Nanobody mutations at the surface of a helix-turn-helix protein

The surface covered by this nanobody was a largely helical face of a DNA-binding helix-turn-helix protein from Phascolarctobacterium. It consisted of a patch of leucine and tyrosine side chains bordered by arginines, together with part of the C-terminal tail. All structures and binding effects described here were computed by a model, and none was measured.

Target sequence (possibly a single domain of the protein): MFAEKYRSIGLNILYYRRLKGLSQEALSIKAGLTRSYISKIERGAARCGLEVFFLIAQALEVDPAELISDLPPGTESAQK

Starting nanobody: QVQLQESGGGLVQPGGSLRLSCAASGDFDSIDLVGWYRQAPGHQRELVAVKPSGRYGGYTESVKGRFTISRDNARKMVYLQMNSLKPEDTAVYYCNAASAYPYSPSGEVIDYWGQGTQVTVSS

Predicted structure:
């Protein structure tokens, strides 16, 4: 049931990390986590709890709602 | 494994438009994130646009409202529509495709890159 949702959250984290110009290592340092754990989260291989989730959102400087959303804002082409 | 080839670069006047194309071969369906980067002489490569599979794209601030990234899975293509071009947009543009598959030895996302296409905006 929720595996697809965790994969979606991981993809959003990957997306925002790249948009912000951060490596996995840089994000892990900012969030107080390991790079390995960030990698697992981005791939949907780890199901982080709420505290880790909010630490990542804070480190990315994005609204946590954007990490849960299936449709991040930003382009008219996504309608297709 | 994915191979990428860009096309559509060229010389254009300020205010003009170009559409960059990126043809993918190989396992394009495994690609989670596509993007465009650019590198001007004397500068580091910088992000232009990034788009998750099946979702809206994001853009660096200097190109918002002028550039649009899109992905066509049936044709295995990534596009960058560039409008209202400025001399500051002059660079080599690189197509990027990324897979978050777990088999990278470093644990990092696996990236594929094209060879680049030159865009020159001059008055």

Residues are numbered sequentially along each chain, without an antibody numbering scheme. In the starting complex, the binder's Leu33, Leu47, Val50, Pro52 and Val109 covered the patch formed by target Leu11, Leu14, Tyr15 and Leu19. Binder Asp32 and Asp111 formed salt bridges with target Arg7 and Arg18, respectively. CDR2 reached the target's tail, and CDR3 lay against its Arg35, Ser39 and Arg43. Each mutant was built on the current lead, the best design up to that point, and compared with it.

The L33I variant, in CDR1, showed essentially unchanged predicted binding. Leucine had packed against target Leu14, Tyr15 and Arg18, while isoleucine kept Leu14 and Tyr15 but no longer reached the arginine. Binder Arg55 also gained a salt bridge with target Asp70. The patch apparently accepted either aliphatic isomer, and the starting design remained the current lead.

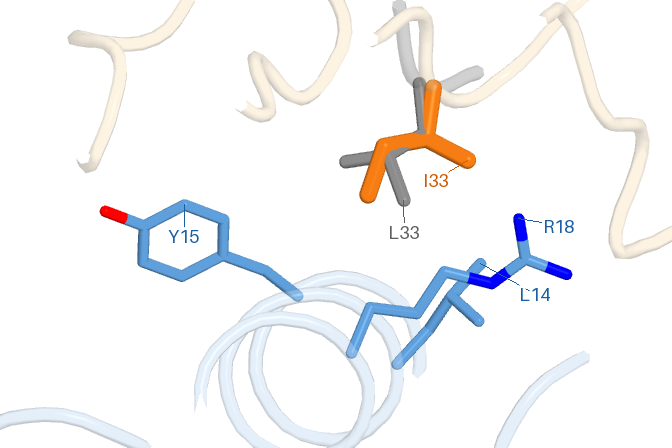
L33I beside target Leu14, Tyr15 and Arg18, with the old side chain in gray, the new one in orange and target residues in blue. Throughout, dashed lines are the polar contacts of just the one model drawn; the discussion ignores those that don't recur across predictions.

In the computational screen, the CDR3 pair P102E and D111Q was predicted to weaken binding. Pro102 had rested on target Arg43, but glutamate found no stable partner. Gln111 still lay against target Arg18 without the salt bridge, and binder Asn96 lost its hydrogen bond to that arginine. Binder Pro52 also left target Leu11, although Tyr101 and Tyr103 picked up target Arg7 and Arg43. Losing the charge pair was a plausible cost, but the mutations could not be judged separately. Neither was kept.

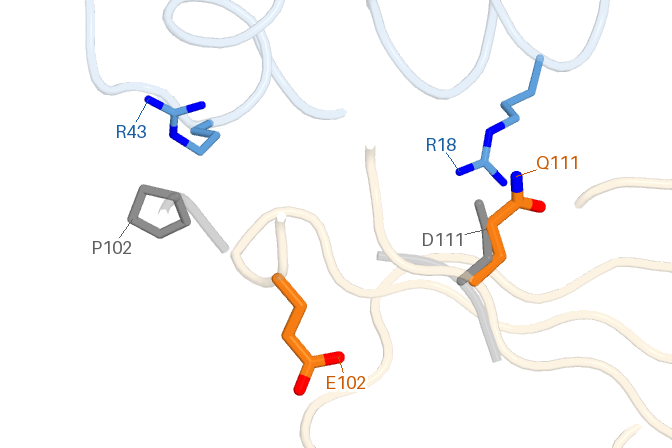
D111Q and P102E, with target Arg18 and Arg43.

Given Y56V in CDR2, the model expected binding to be about the same. Tyrosine had spread across Pro72, Gly74, Thr75 and Ala78 in the target's tail, whereas valine only grazed target Tyr15 and Gly74. Binder Arg55 lost its contact with Pro72 as well. That so much packing could go with so little effect suggested that these tail contacts contributed little in this pose. Tyr56 stayed.

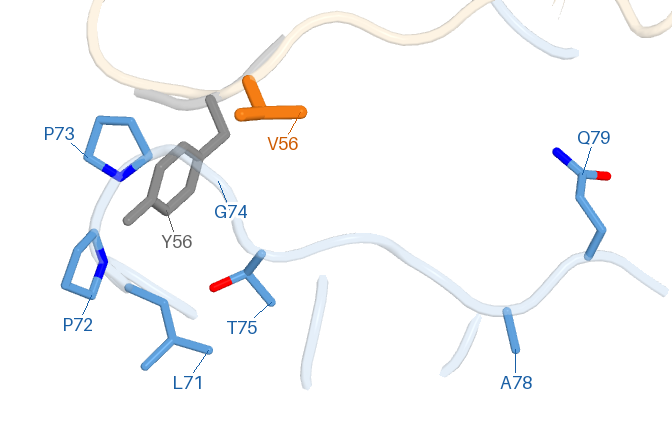
Y56V, with the target's Leu71 to Thr75, Ala78 and Gln79.

The P102A mutant was classified as affinity-enhancing in the prediction. Alanine gave up the proline's packing on target Arg43 and made no steady contact itself. Its neighbors gained instead: binder Tyr101 hydrogen-bonded to target Arg7, and Tyr103 packed on Arg43. Replacing proline frees the backbone, which may have let CDR3 settle more favorably. The same neighboring contacts had appeared in the glutamate-containing double mutant, however, so they did not guarantee a gain. P102A became the current lead.

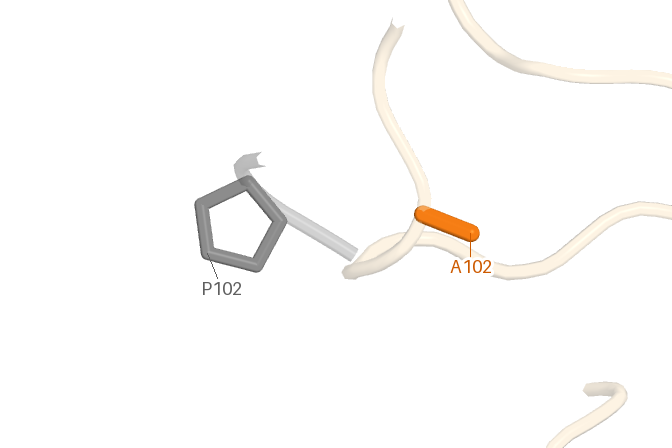
P102A, with the old binder laid onto the new pose and no target residue close enough to be drawn.

The N96D variant, also in CDR3, showed no clear change in modelled binding. In the current lead, Asn96 made only marginal contact with target Arg18. Aspartate formed a salt bridge there, and binder Glu108 came to rest on target Gln24. With binder Asp111 already paired to Arg18, another carboxylate may have added little beyond the cost of shedding its water. The mutation was not carried forward.

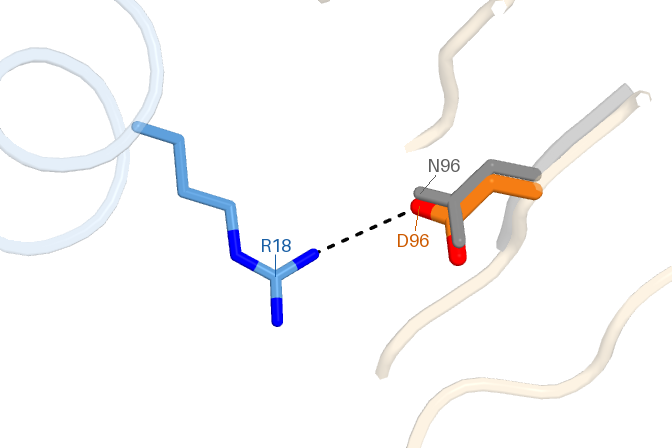
N96D, with target Arg18.

P52H, in CDR2, was predicted to strengthen binding. Proline had by now been packing only on target Tyr15. Histidine packed on both Leu11 and Tyr15 and hydrogen-bonded to target Asn12, and the pose shifted. Binder Gly54 formed a backbone-to-backbone hydrogen bond with target Leu71, while Arg55 settled on Tyr15 and bonded to the backbone of target Glu66. An imidazole offers both a flat face and polar nitrogens, which seemed to suit a spot where the hydrophobic patch met an amide. This mutant became the current lead.

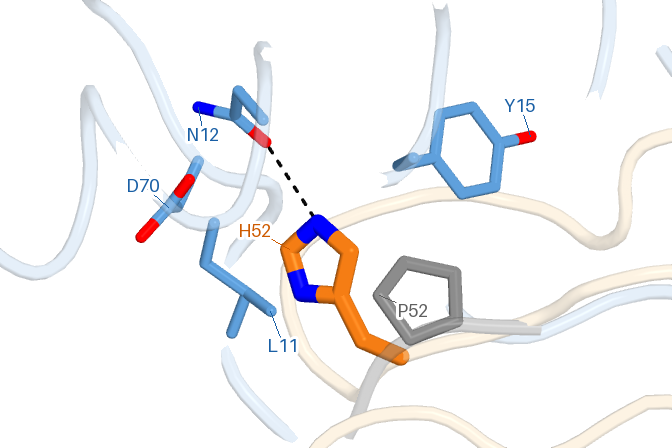
P52H, with target Leu11, Asn12, Tyr15 and Asp70.

With H52T at the same position, the model expected diminished binding. Threonine preserved the packing on target Leu11 and Tyr15 but lost the hydrogen bond to Asn12, and binder Tyr56 slipped off target Thr75. Like proline before it, threonine touched the patch without bonding to the asparagine, suggesting that histidine's polar reach was part of its advantage. His52 was retained.

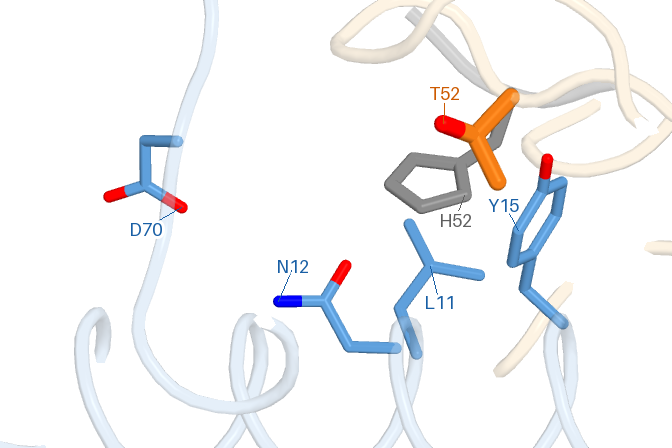
H52T, with target Leu11, Asn12, Tyr15 and Asp70.

The computed classification for D111F in CDR3 was strongly affinity-reducing. Aspartate had held the salt bridge with target Arg18. The mutant could not be placed reliably on the target, so no new contacts could be read. Phenylalanine removed the charge and added bulk, and together with the earlier glutamine mutant this pointed to a preference for an acid here. Asp111 was kept.

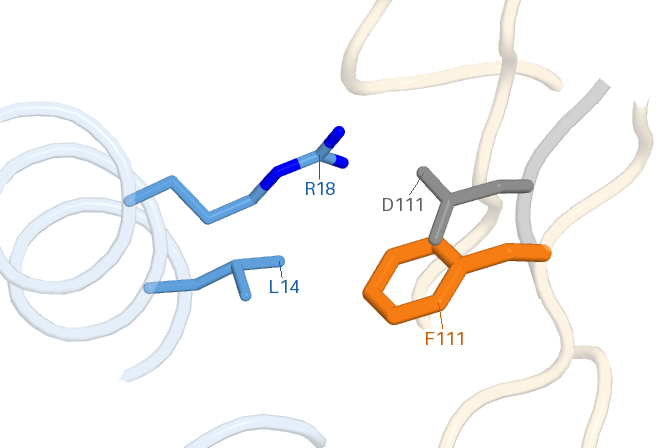
D111F, with target Leu14 and Arg18.

The variant combining D32N in CDR1 with Y101D in CDR3 showed improved predicted binding. In the current lead, Asp32 packed on target Leu11 rather than pairing with Arg7, and asparagine did the same. Tyr101 had packed on and hydrogen-bonded to target Arg7, whereas Asp101 made a backbone hydrogen bond with target Arg43. Binder Ala100 now packed on Arg43 too, and Ala102 hydrogen-bonded with it, including backbone to backbone. CDR3 appeared to have traded Arg7 for a closer fit around Arg43, though neither mutation was tested alone. Both entered the current lead.

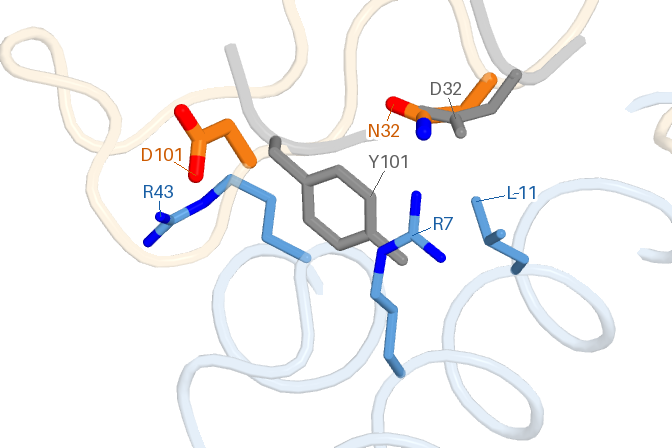
Y101D and D32N, with target Arg7, Leu11 and Arg43.

In the screen, H52Y with N96Y was predicted to weaken binding severely. His52 had been contacting target Leu11, Asn12 and Tyr15, and Asn96 was again hydrogen-bonded to target Arg18. The double mutant yielded no trustworthy complex. Either tyrosine might have been too large for its site, but the responsibility could not be divided. Both were discarded.

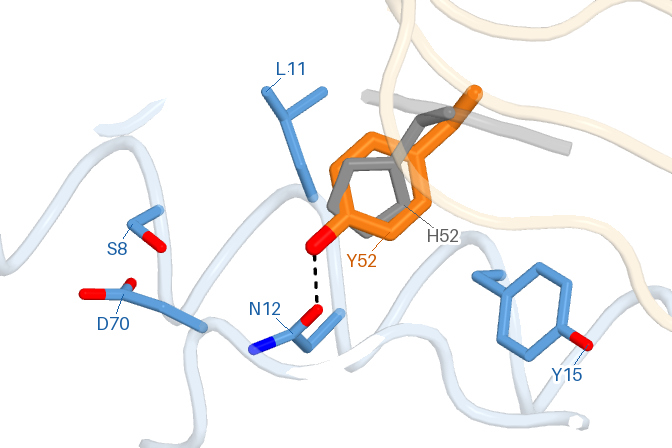
H52Y, with target Ser8, Leu11, Asn12, Tyr15 and Asp70.

Given L33K together with A98T in CDR3, the model expected greatly diminished binding. Leu33 had sat on target Leu14, Tyr15 and Arg18, while Ala98 only brushed Arg18. No dependable pose emerged. Lysine would bring a positive charge onto a hydrophobic patch beside an arginine, a likely penalty, although the threonine may also have contributed. The current lead was unchanged.

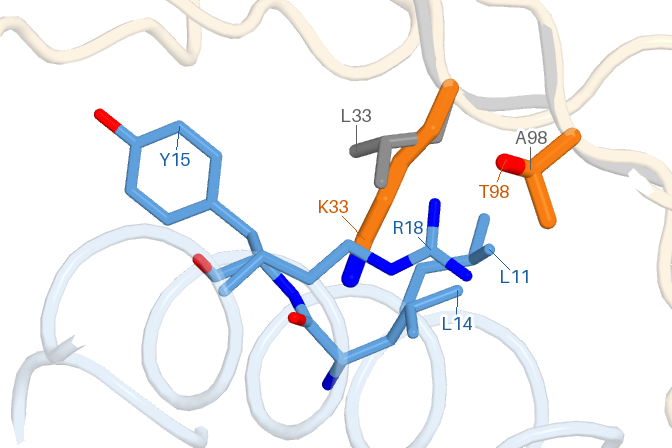
L33K and A98T laid onto the earlier design's pose, with target Leu11, Leu14, Tyr15 and Arg18.

The CDR3 mutant Y103W was classified by the model as strongly affinity-reducing. Both tyrosine and tryptophan made only glancing contact with target Arg43, and the one loss elsewhere was the packing of binder Lys51 on target Glu76. The contacts did not explain so large a drop. Tyr103 stayed.

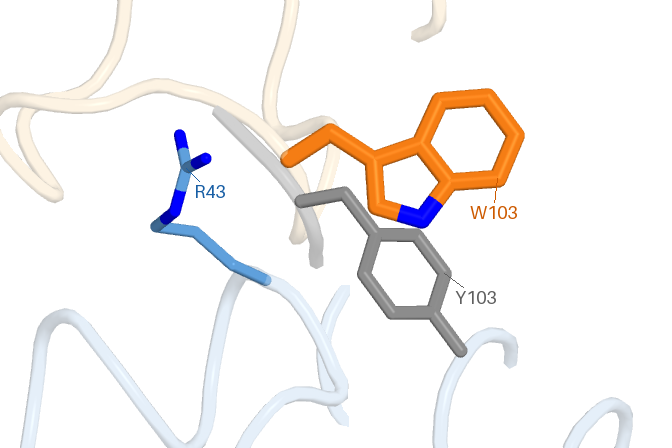
Y103W, with target Arg43.

The G54D variant, in CDR2, showed reduced computed binding. Glycine's backbone hydrogen bond with target Leu71 disappeared, and aspartate had no lasting contact. Binder Arg55 gained packing on target Asp70 but lost its bond to Asn12, while binder Leu33 and Lys51 let go of target Arg18 and Glu76, respectively. Glycine may have allowed a backbone shape or close approach that aspartate could not, especially near the acidic Asp70. It was retained.

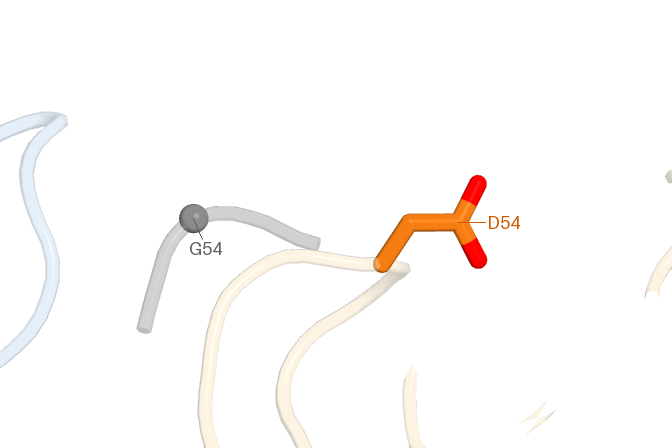
G54D, with the old binder laid onto the new pose and no target residue near enough to be drawn.

A102E was predicted to weaken binding. Alanine had hydrogen-bonded through its backbone to target Arg43 and packed on target Ala45, whereas glutamate held no consistent contact. Binder Ala100, Asp101 and Gly107 also lost Arg43. The loop instead touched it through Tyr103 and made backbone bonds to target Arg35 and Gln24. As in the earlier mutant carrying Glu102, the nearby arginine did not provide a salt bridge, and a small side chain seemed to fit better. Ala102 was kept.

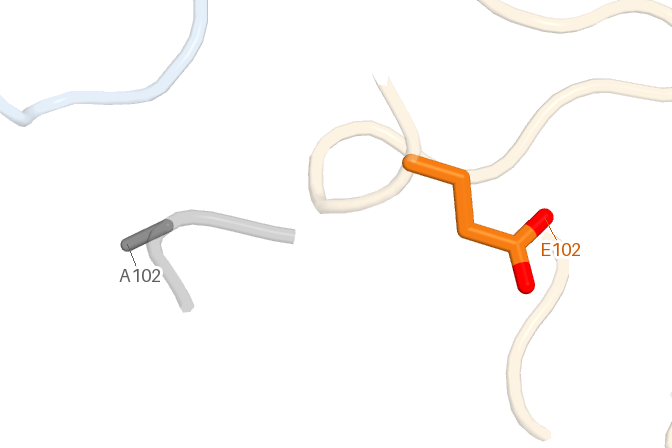
A102E, with the old binder laid onto the new pose and no target residue within drawing range.

For L33G, the model expected sharply diminished binding. Glycine removed the side chain that had covered target Leu14, Tyr15 and Arg18, and the complex could no longer be modelled with confidence. Since isoleucine had been tolerated, this single mutation suggested that the site needed hydrophobic filling more than leucine's exact shape. Leu33 remained.

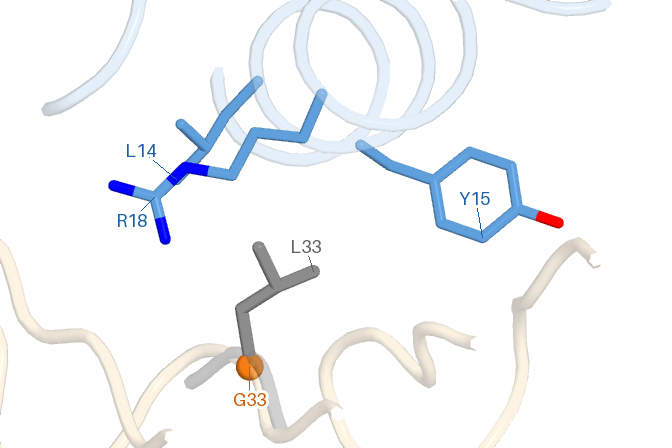
L33G laid onto the earlier design's pose, with target Leu14, Tyr15 and Arg18.

The CDR3 mutant carrying A102L and G107I received a predicted classification of strongly affinity-reducing. Leu102 packed on target Gly44 in place of alanine's contacts with Arg43 and Ala45, and binder Asp101 lost its backbone bond to Arg43. Ile107 kept glycine's backbone bonds to target Ser39 and Arg43. The visible losses thus clustered around position 102, consistent with a preference for a small residue, but a cost from isoleucine could not be excluded. Neither was adopted.

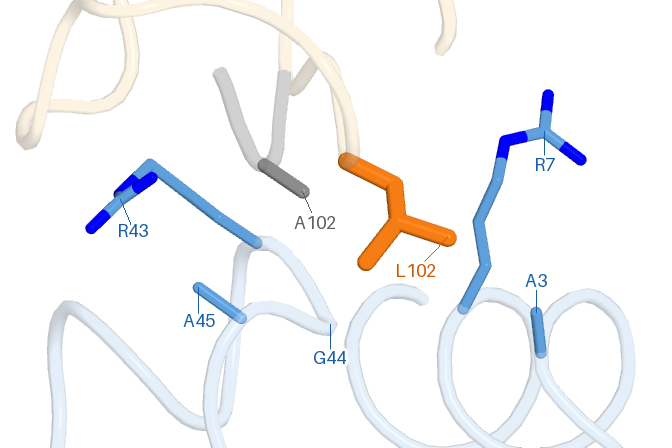
A102L, with target Ala3, Arg7, Arg43, Gly44 and Ala45.

The L33W and D101E variant showed greatly reduced predicted binding. No credible pose remained to show what became of Leu33's packing on the patch or Asp101's backbone bond to target Arg43. Tryptophan may have overfilled a site suited to leucine or isoleucine, or the longer acid may have disturbed CDR3. The pair was not kept.

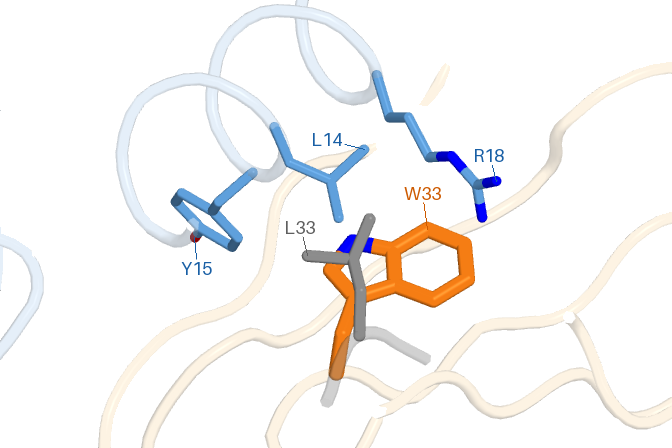
L33W, with target Leu14, Tyr15 and Arg18.

The best design overall carried D32N, P52H, Y101D and P102A. It was predicted to bind far better than the starting nanobody, and its interface was modelled with confidence.

Final sequence: QVQLQESGGGLVQPGGSLRLSCAASGDFDSINLVGWYRQAPGHQRELVAVKHSGRYGGYTESVKGRFTISRDNARKMVYLQMNSLKPEDTAVYYCNAASADAYSPSGEVIDYWGQGTQVTVSS

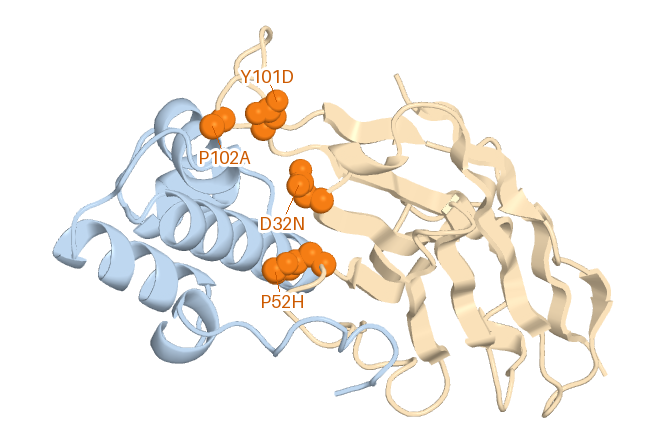
The whole final complex, with the target in pale blue, the binder in pale orange and the side chains that differ from the start as orange spheres.

Taken together, the predictions favored a binder that covered target Leu11, Leu14, Tyr15 and Leu19 with medium-sized hydrophobic residues. Leucine or isoleucine suited binder position 33, alongside Leu47, Val50 and Val109, which were never varied. At the edge of that patch, the model preferred histidine at 52 to reach target Asn12, glycine at 54 to meet the backbone of Leu71, and aspartate at 111 to pair with Arg18. Around target Arg43 it favored close backbone hydrogen bonding from CDR3, with alanine at 102 and with Asp101, which was introduced only together with Asn32. An extra acid at 96 brought no predicted gain, and the tyrosine at 56 was replaceable when tested. The changes to avoid, by these predictions, were emptying position 33, putting phenylalanine at 111, shortening His52 to threonine, placing acids at 54 or 102, and enlarging Tyr103 to tryptophan. Lysine or tryptophan at 33, tyrosine at 52 or 96, and bulky aliphatic residues at 102 or 107 were also disfavored, though only on the evidence of double mutants.